Researcher: The target is a mannan endo-1,4-beta-mannosidase from bdelloid rotifers, possibly just one domain. Its sequence: MFVGTNFWYGANLGSNGTGGNRVRLVRELDHLHALGVNNLRVQAGSEGPDTEPWRIVPSMQPSPGMYNVDVLDGLDFLLYEMGKRQMRAVMCLNNFWQWSGGFAQYVAWANGTAITIPYPGSYEQFEVFSAQFYSLTEATELFDNHIRFLLARTNRYTNVPYTNDTTIIY

The starting binder, a nanobody numbered sequentially along its chain: QVQLVEYGGGSVQAGGYLRLSCVASGSTIDNSFLGWYRQAPGKERELVASIRFYDVTKYADSVKGRFTISRDNAKNTVYLQMNSLKPEDTAVYYCAALDPDYDPELYWGQGTQVTVSS

Predicted starting complex, target first:
């Protein structure tokens, strides 16, 4: 039976650095496992500076192509702990919403630091701003680079490439 | 469909304290990003404090060291402890929430008035 939920902060909890708490991560996974949850949507991308008030922090990619290695290590640890519990990870490579960075952050990077993301604001304003992603070659290339970066990873705890990891669902 | 109701506003003399609370309904706040904004007459609404995932907090420079944001997930409530109040803190205070699982727009409470007299 498939029973799924969102676990957006799992990689951050798995981190060895700021915001990490592996004891809490294991406890929360044990609780979900006991409830029969076997599928988690996890954040495998978060973009933008840690100074934003309504963002997940620390960000996995605080600036274009620059990665927080502790959050990445946290993702490796999360996947390792999920695999031990026969849990599958749906890797959310981009969560549309501003709180994770999302396409809006890629648009802002492509257009330069003077461009303001319309948030908080109406859904319509935010959607129109974010939809520029699909027509901005630099924005789409930055996101493609993130995808390539993740797919090239080998999990430091399992020694399994992400492309061969049966825990992962894209 | 998070609904937010603020409590605890009122009048206090400078140097005093107040504790605001914001009770959420329609969803739990366990994984929500929560914050307090304020709006003085003729001014734009400004962020005062936020509490994020992992209970990471952020404060406006003007309130740092005097205000503390916290939450009690069992009561589905977020708090703003306001100490060493100044007349400049006079404003309507609004609770705001973002639920990362549902809606990228902020949800707002109705506001509660805080008045600090000299």
């Amino acid at each position: 039976m498939f029973v799924g939920t969102n676990f957006w902060y799992g990689a951050n909890l798995g981190s060895n650095g700021t915001g990490g708490n592996r004891v809490r991560l294991v406890r929360e996974l044990d609780h979900l496992h006991a409830l029969g949850v076997n599928n988690l949507r996890v954040q495998a991308g978060s973009e933008g500076p840690d100074t934003e008030p309504w963002r997940i922090v620390p960000s996995m990619q605080p600036s274009p192509g620059m990665y927080n290695v502790d959050v990445l290590d946290g993702l490796d640890f999360l996947l390792y702990e999920m695999g031990k519990r026969q849990m599958r990870a749906v890797m959310c490579l981009n969560n549309f919403w501003q709180w994770s960075g999302g396409f809006a952050q890629y648009v802002a990077w492509a257009n330069g630091t003077a461009i303001t993301i319309p948030y908080p604001g109406s859904y319509e304003q935010f959607e129109v701003f974010s939809a520029q992603f699909y027509s901005l070659t630099e924005a789409t290339e930055l996101f493609d680079n993130h995808i390539r970066f993740l797919l090239a990873r080998t999990n430091r705890y399992t020694n399994v490439p992400y492309t061969n990891d049966t825990t992962i669902i894209y | 469909q998070v609904q937010l109701v603020e409590y605890g506003g009122g009048s206090v003399q400078a140097g005093g304290y107040l504790r605001l609370s914001c009770v959420a309904s329609g969803s739990t706040i366990d994984n929500s990003f929560l914050g307090w904004y304020r709006q003085a007459p003729g001014k734009e609404r400004e962020l005062v404090a936020s509490i994020r995932f992992y209970d990471v907090t952020k404060y406006a420079d003007s309130v740092k060291g005097r205000f503390t944001i916290s939450r009690d997930n069992a009561k589905n409530t977020v708090y703003l402890q306001m100490n060493s109040l100044k007349p400049e803190d006079t404003a309507v205070y609004y609770c705001a929430a973002l639920d990362p699982d549902y809606d990228p727009e902020l949800y707002w409470g109705q506001g509660t008035q805080v008045t600090v007299s000299s």

Where does it sit?

Modeller: On a loop-rich target surface with many aromatic residues, including Trp8, Tyr9, Trp54, Trp99 and Tyr123. All structures and outcomes here are computed predictions, untested by experiment.

Researcher: Binder Ser50, in CDR2, grazes target Pro53. Could S50F cost some grip?

Modeller: No, the predicted grip stays about the same. Phenylalanine rests against target Pro53 and Trp54 without evident benefit, so the starting design remains the baseline.

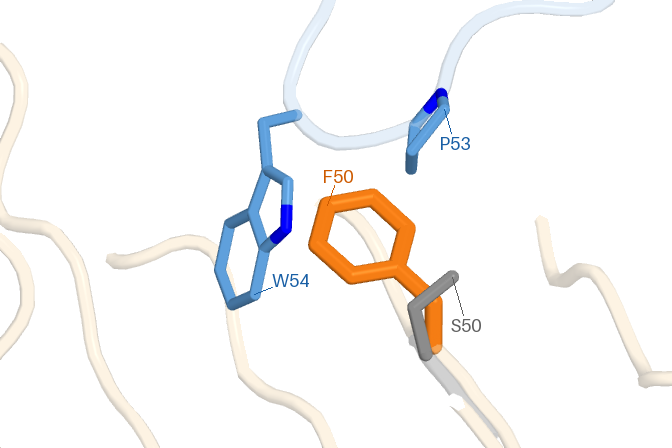
S50F beside target Pro53 and Trp54, with the old side chain gray, the new one orange and target residues blue. These views use one predicted model apiece and draw its polar contacts as dashes; the text counts only contacts that most of the models share.

Researcher: Gly35, in CDR1, just brushes target Trp54. Does G35L make the association less stable?

Modeller: Yes, predicted stability falls, and we keep glycine. No reliable pose emerges; there may be no room for leucine so near Trp54.

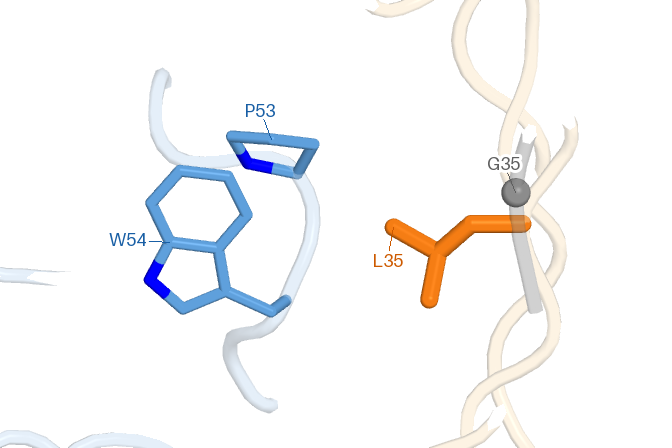
G35L with target Pro53 and Trp54.

Researcher: In CDR2, Ser50 grazes target Pro53, Ile51 has no lasting contact, Tyr54 meets target Tyr9 and Gly19, and Lys58 skims target Thr51. What is expected of S50F, I51Y, Y54L and K58N?

Modeller: They are expected to enhance binding and become the baseline. Phe50 touches target Pro53, Leu54 meets target Leu13 and Gly19, and positions 51 and 58 hold no steady contact. Leucine may suit that nonpolar patch, but credit can't be assigned.

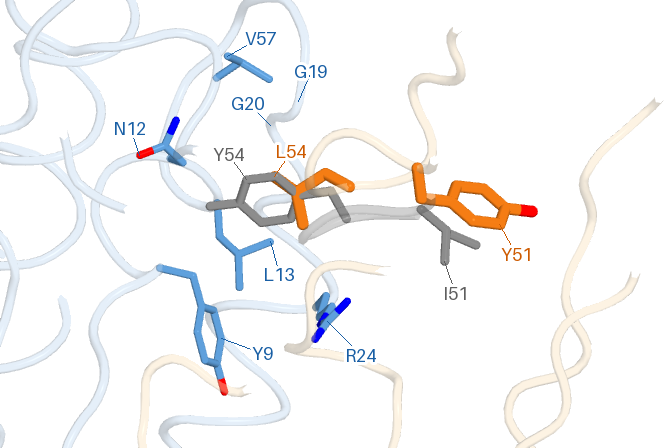
Y54L and I51Y near target Tyr9, Leu13 and Gly19.

Researcher: Arg52, in CDR2, hydrogen-bonds to target Asp50's backbone. In CDR3, Pro100 touches target Trp8 and Trp99, and Leu106 target Trp54 and Tyr119. With R52T, P100F and L106R, would binding stay the same?

Modeller: No, predicted binding drops sharply, with no dependable pose, so the baseline stands. Threonine may be too short to reach the backbone, though any of the three could be responsible.

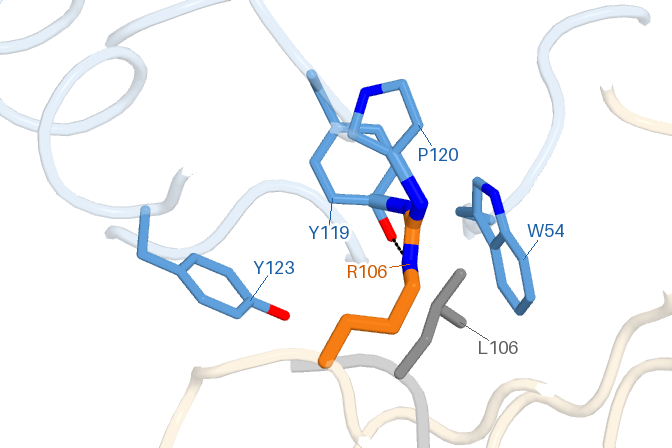
L106R with target Trp54, Tyr119, Pro120 and Tyr123.

Researcher: Phe53, in CDR2, contacts target Trp8, Tyr9 and Asn12. In CDR3, Ala96 touches target Trp54, and Glu105 target Tyr123. Could F53M, A96Y and E105W loosen the grip?

Modeller: No, the modelled grip tightens, and all three carry forward. Met53 meets target Tyr9, Ile56 and Trp99, while Tyr96 stays on Trp54. Trp105 spreads across target Trp97, Tyr119, Pro120, Ser122, Tyr123 and Phe126. Its broad ring plausibly suits this aromatic pocket, though its contribution isn't isolated.

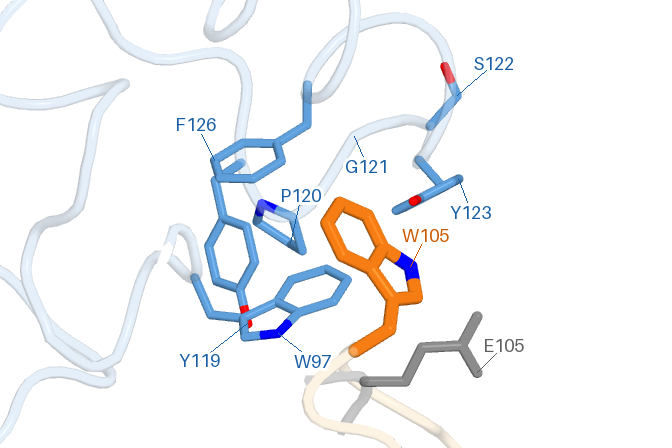
E105W among target Trp97, Tyr119, Tyr123 and Phe126.

Researcher: Do M53F and W105E, reversing two of the substitutions behind those contacts, destabilize the association?

Modeller: Yes, greatly in the prediction, and the pose becomes uncertain. We keep the baseline. The earlier baseline had both residues alongside Ala96, so Tyr96 may need support, perhaps from Trp105.

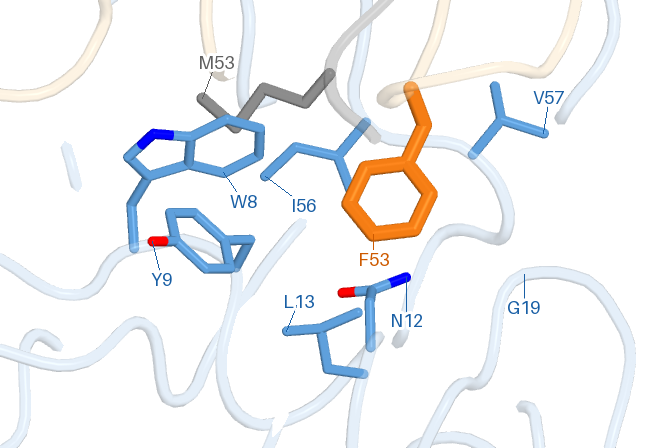
M53F near target Trp8, Tyr9 and Ile56.

Researcher: Phe50 touches target Pro53 and Trp54, Leu54 target Tyr9, Asn12 and Leu13, and CDR3's Leu98 and Pro100 target Trp99. What should F50W, L54I, L98F and P100I do?

Modeller: They are expected to diminish binding greatly and are dropped. Phe98 and Ile100 gain contacts, but Trp50 keeps only target Pro53 and Ile54 only target Tyr9. Framework Tyr37 loses its hydrogen bond to target Trp54. The new shapes may shift the binder's seating.

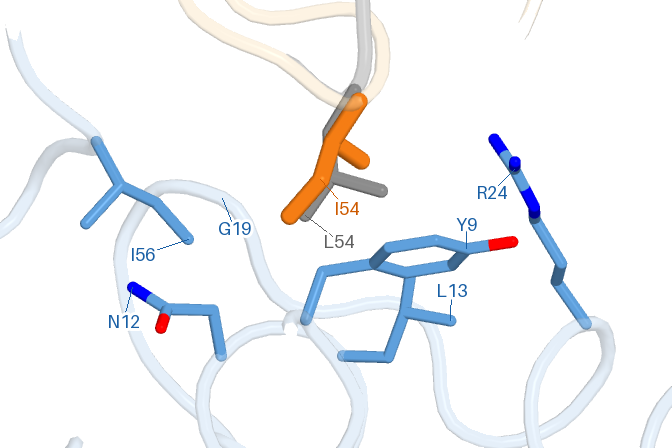
L54I with target Tyr9, Asn12 and Leu13.

Researcher: Met53 contacts target Tyr9, Ile56 and Trp99, and Leu106 target Trp54, Tyr119 and Pro120. If M53F and L106G were the only differences, would binding hold level?

Modeller: No, predicted binding increases, giving a new baseline. Phe53 returns to target Trp8, Tyr9 and Asn12. Gly106 has no steady contact, but binder Tyr96 gains a hydrogen bond to target Tyr119, perhaps using the freed space. Phe53 is evidently acceptable alongside Trp105.

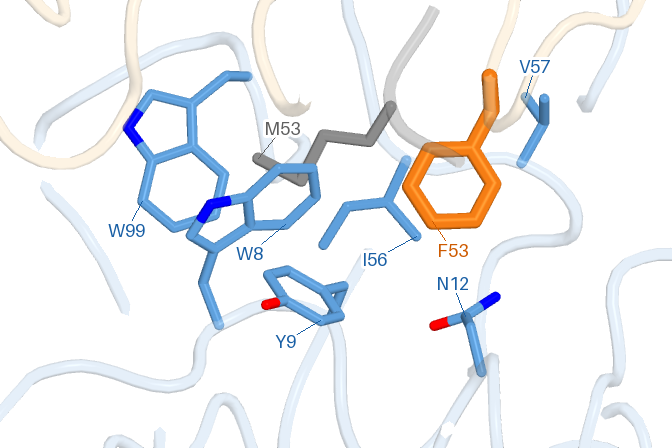
M53F beside target Trp8, Tyr9 and Asn12.

Researcher: Phe33, in CDR1, lies against target Trp8, Trp54 and Arg55. Could F33L cost some grip?

Modeller: No, the computed grip tightens, and Leu33 joins the baseline. It touches only target Trp54, and binder Asn31 loses hydrogen bonds. However, binder Phe53 gains target Ile56 and Trp99, and Arg52 bonds to target Arg55's backbone. The smaller side chain probably lets its neighbours settle in.

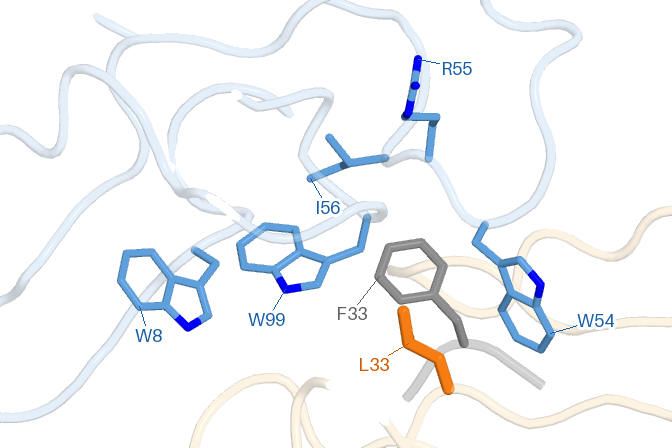
F33L with target Trp8, Trp54 and Arg55.

Researcher: Leu33 touches target Trp54, Tyr96 target Trp54, Tyr119 and Pro120, and Pro100 target Trp99. Do L33F, Y96R and P100S make the complex less stable?

Modeller: Yes, much less in the prediction, with no trustworthy pose. The baseline stays. Phe33 was already less favorable, and losing Tyr96's ring or proline's rigidity may add to that.

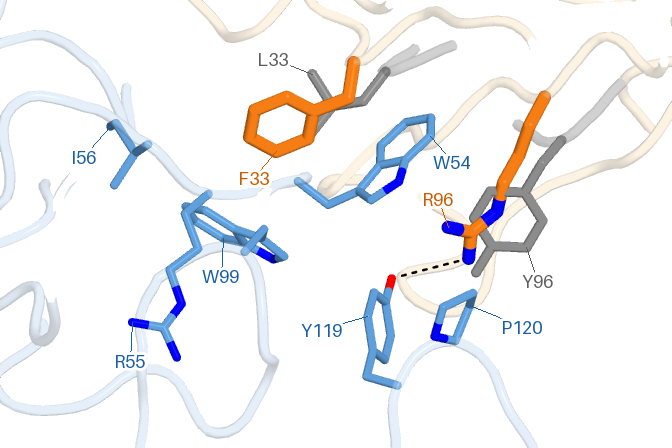
L33F and Y96R near target Trp54 and Tyr119.

Researcher: Arg52 bonds to the backbone of target Asp50, Glu52 and Arg55. Phe53 contacts target Trp8, Tyr9, Ile56 and Trp99. What is the expected effect of R52K and F53W?

Modeller: Much weaker predicted binding, so neither is kept. Trp53 has the same partners, and Lys52 bonds to the backbone of target Glu52, Pro53 and Arg55. These contacts don't explain the size of the loss.

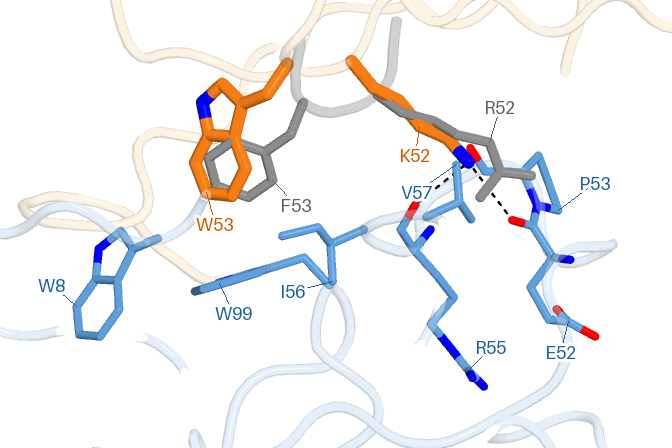
R52K and F53W with target Trp8, Glu52, Arg55 and Trp99.

Researcher: Arg52 holds that backbone, and Tyr96 bonds to target Tyr119. With R52K and Y96R, would binding be unchanged?

Modeller: No, predicted binding falls steeply, and the baseline remains. Lys52 keeps its bond only to target Asp50, and Arg96 touches only target Trp54. Both lysine variants fare badly, hinting that arginine's flat, branched tip fits better, though neither isolates it.

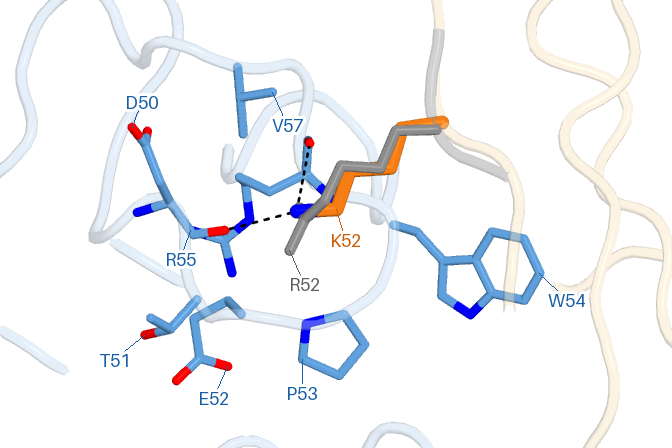
R52K beside target Asp50, Glu52 and Arg55.

Researcher: Asp101, in CDR3, hydrogen-bonds to target Asn6 and Trp8. Could D101S loosen the grip?

Modeller: Yes, the modelled grip loosens greatly and no convincing pose remains, so aspartate stays. Serine's shorter, single hydroxyl probably can't replace a carboxylate serving both partners.

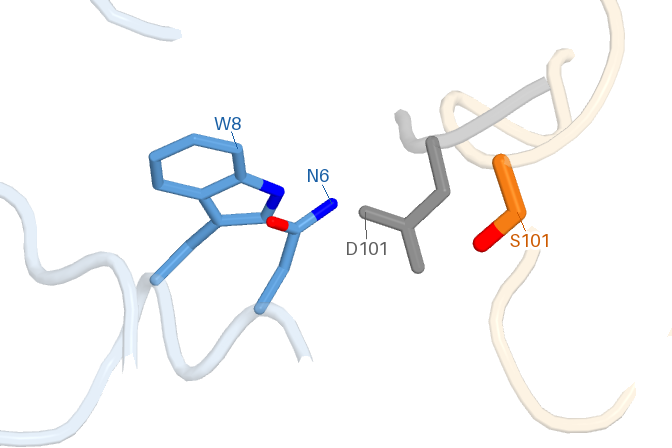
D101S laid onto the earlier design's pose, with target Asn6 and Trp8.

Researcher: Phe53 sits among target aromatics, Leu54 on target Tyr9 and Leu13, Tyr96 on target Trp54, and Trp105 in its pocket. Do F53Y, L54F, Y96S and W105L destabilize the association?

Modeller: Yes, predicted stability is far lower, and none carries forward. Phe54 adds target Arg24, but Tyr53 loses target Trp8 and Trp99. Ser96 and Leu105 both lose target Tyr119 and Pro120. Reduced aromatic packing is a plausible shared cause.

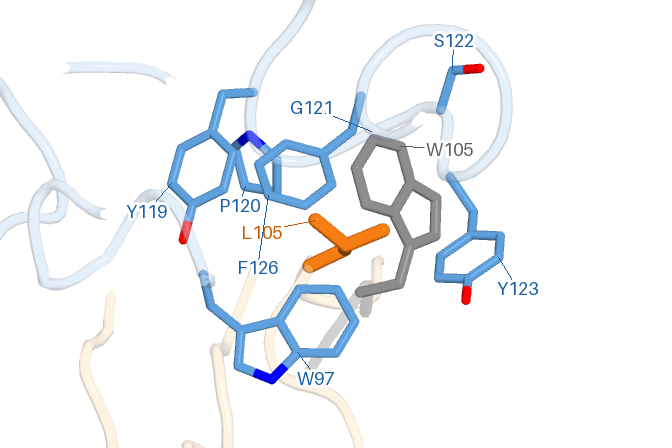
W105L among target Trp97, Tyr119, Tyr123 and Phe126.

Researcher: Leu34, in CDR1, hardly reaches target Trp54. What is expected of L34F?

Modeller: Essentially no effect on predicted binding, so we retain leucine. Phenylalanine is equally peripheral, probably because this side chain faces the nanobody's core.

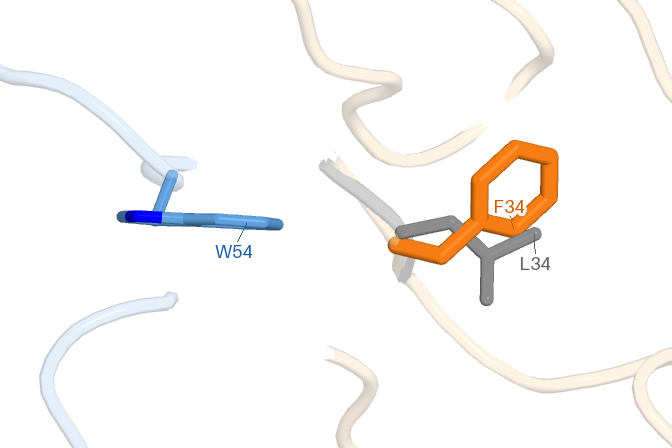
L34F with target Trp54.

Researcher: Arg52 still bonds to the backbone of target Asp50, Glu52 and Arg55. If R52D were the only difference, would binding remain the same?

Modeller: No, predicted binding decreases greatly, and arginine stays. Asp52 makes no lasting contact, and framework Tyr37 and Leu47 come off target Trp54. A short, negative side chain can't donate hydrogen bonds to backbone carbonyls, and the acidic loop may repel it.

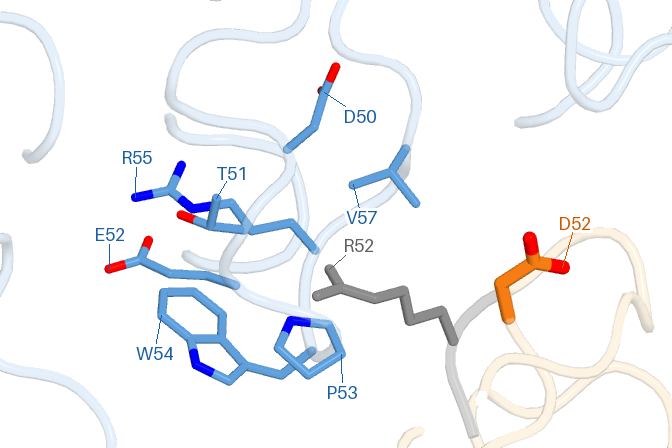
R52D near target Asp50, Glu52 and Arg55.

Researcher: Which design is best overall?

Modeller: The baseline reached with F33L, which also carries S50F, I51Y, Y54L, K58N, A96Y, E105W and L106G. It is predicted to bind far better than the start, with a confidently modelled interface.

Its sequence: QVQLVEYGGGSVQAGGYLRLSCVASGSTIDNSLLGWYRQAPGKERELVAFYRFLDVTNYADSVKGRFTISRDNAKNTVYLQMNSLKPEDTAVYYCYALDPDYDPWGYWGQGTQVTVSS

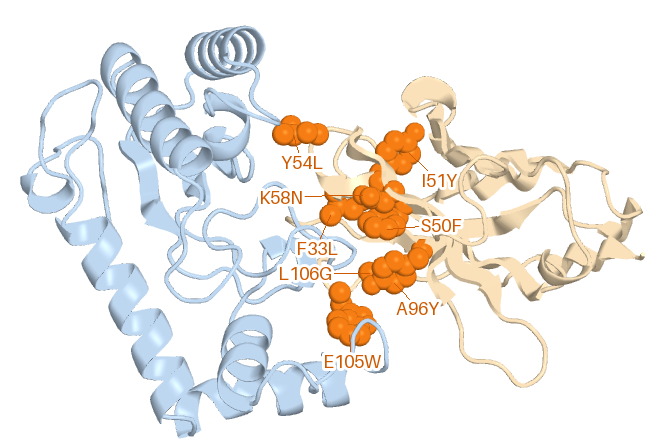
The final complex, with the target pale blue, the binder pale orange and side chains differing from the start as orange spheres.

Researcher: What does this target want from a binder?

Modeller: The predictions favor two polar anchors: Arg52 against the backbone of the target's acidic loop, and Asp101 against target Asn6 and Trp8. Around target Trp54 they favor nonpolar and aromatic packing from Leu33, Tyr37, Leu47, Phe50 and Tyr96, with leucine preferred to phenylalanine at 33.

They also favor Trp105 in the aromatic pocket, Phe53 and Pro100 against target Trp99, Leu54 beside target Leu13, and glycine at 106, although that evidence comes from combined substitutions. They argue against bulk at 35, replacing either anchor, and giving up the rings at 96 and 105. Extra contacts alone don't ensure better predicted binding.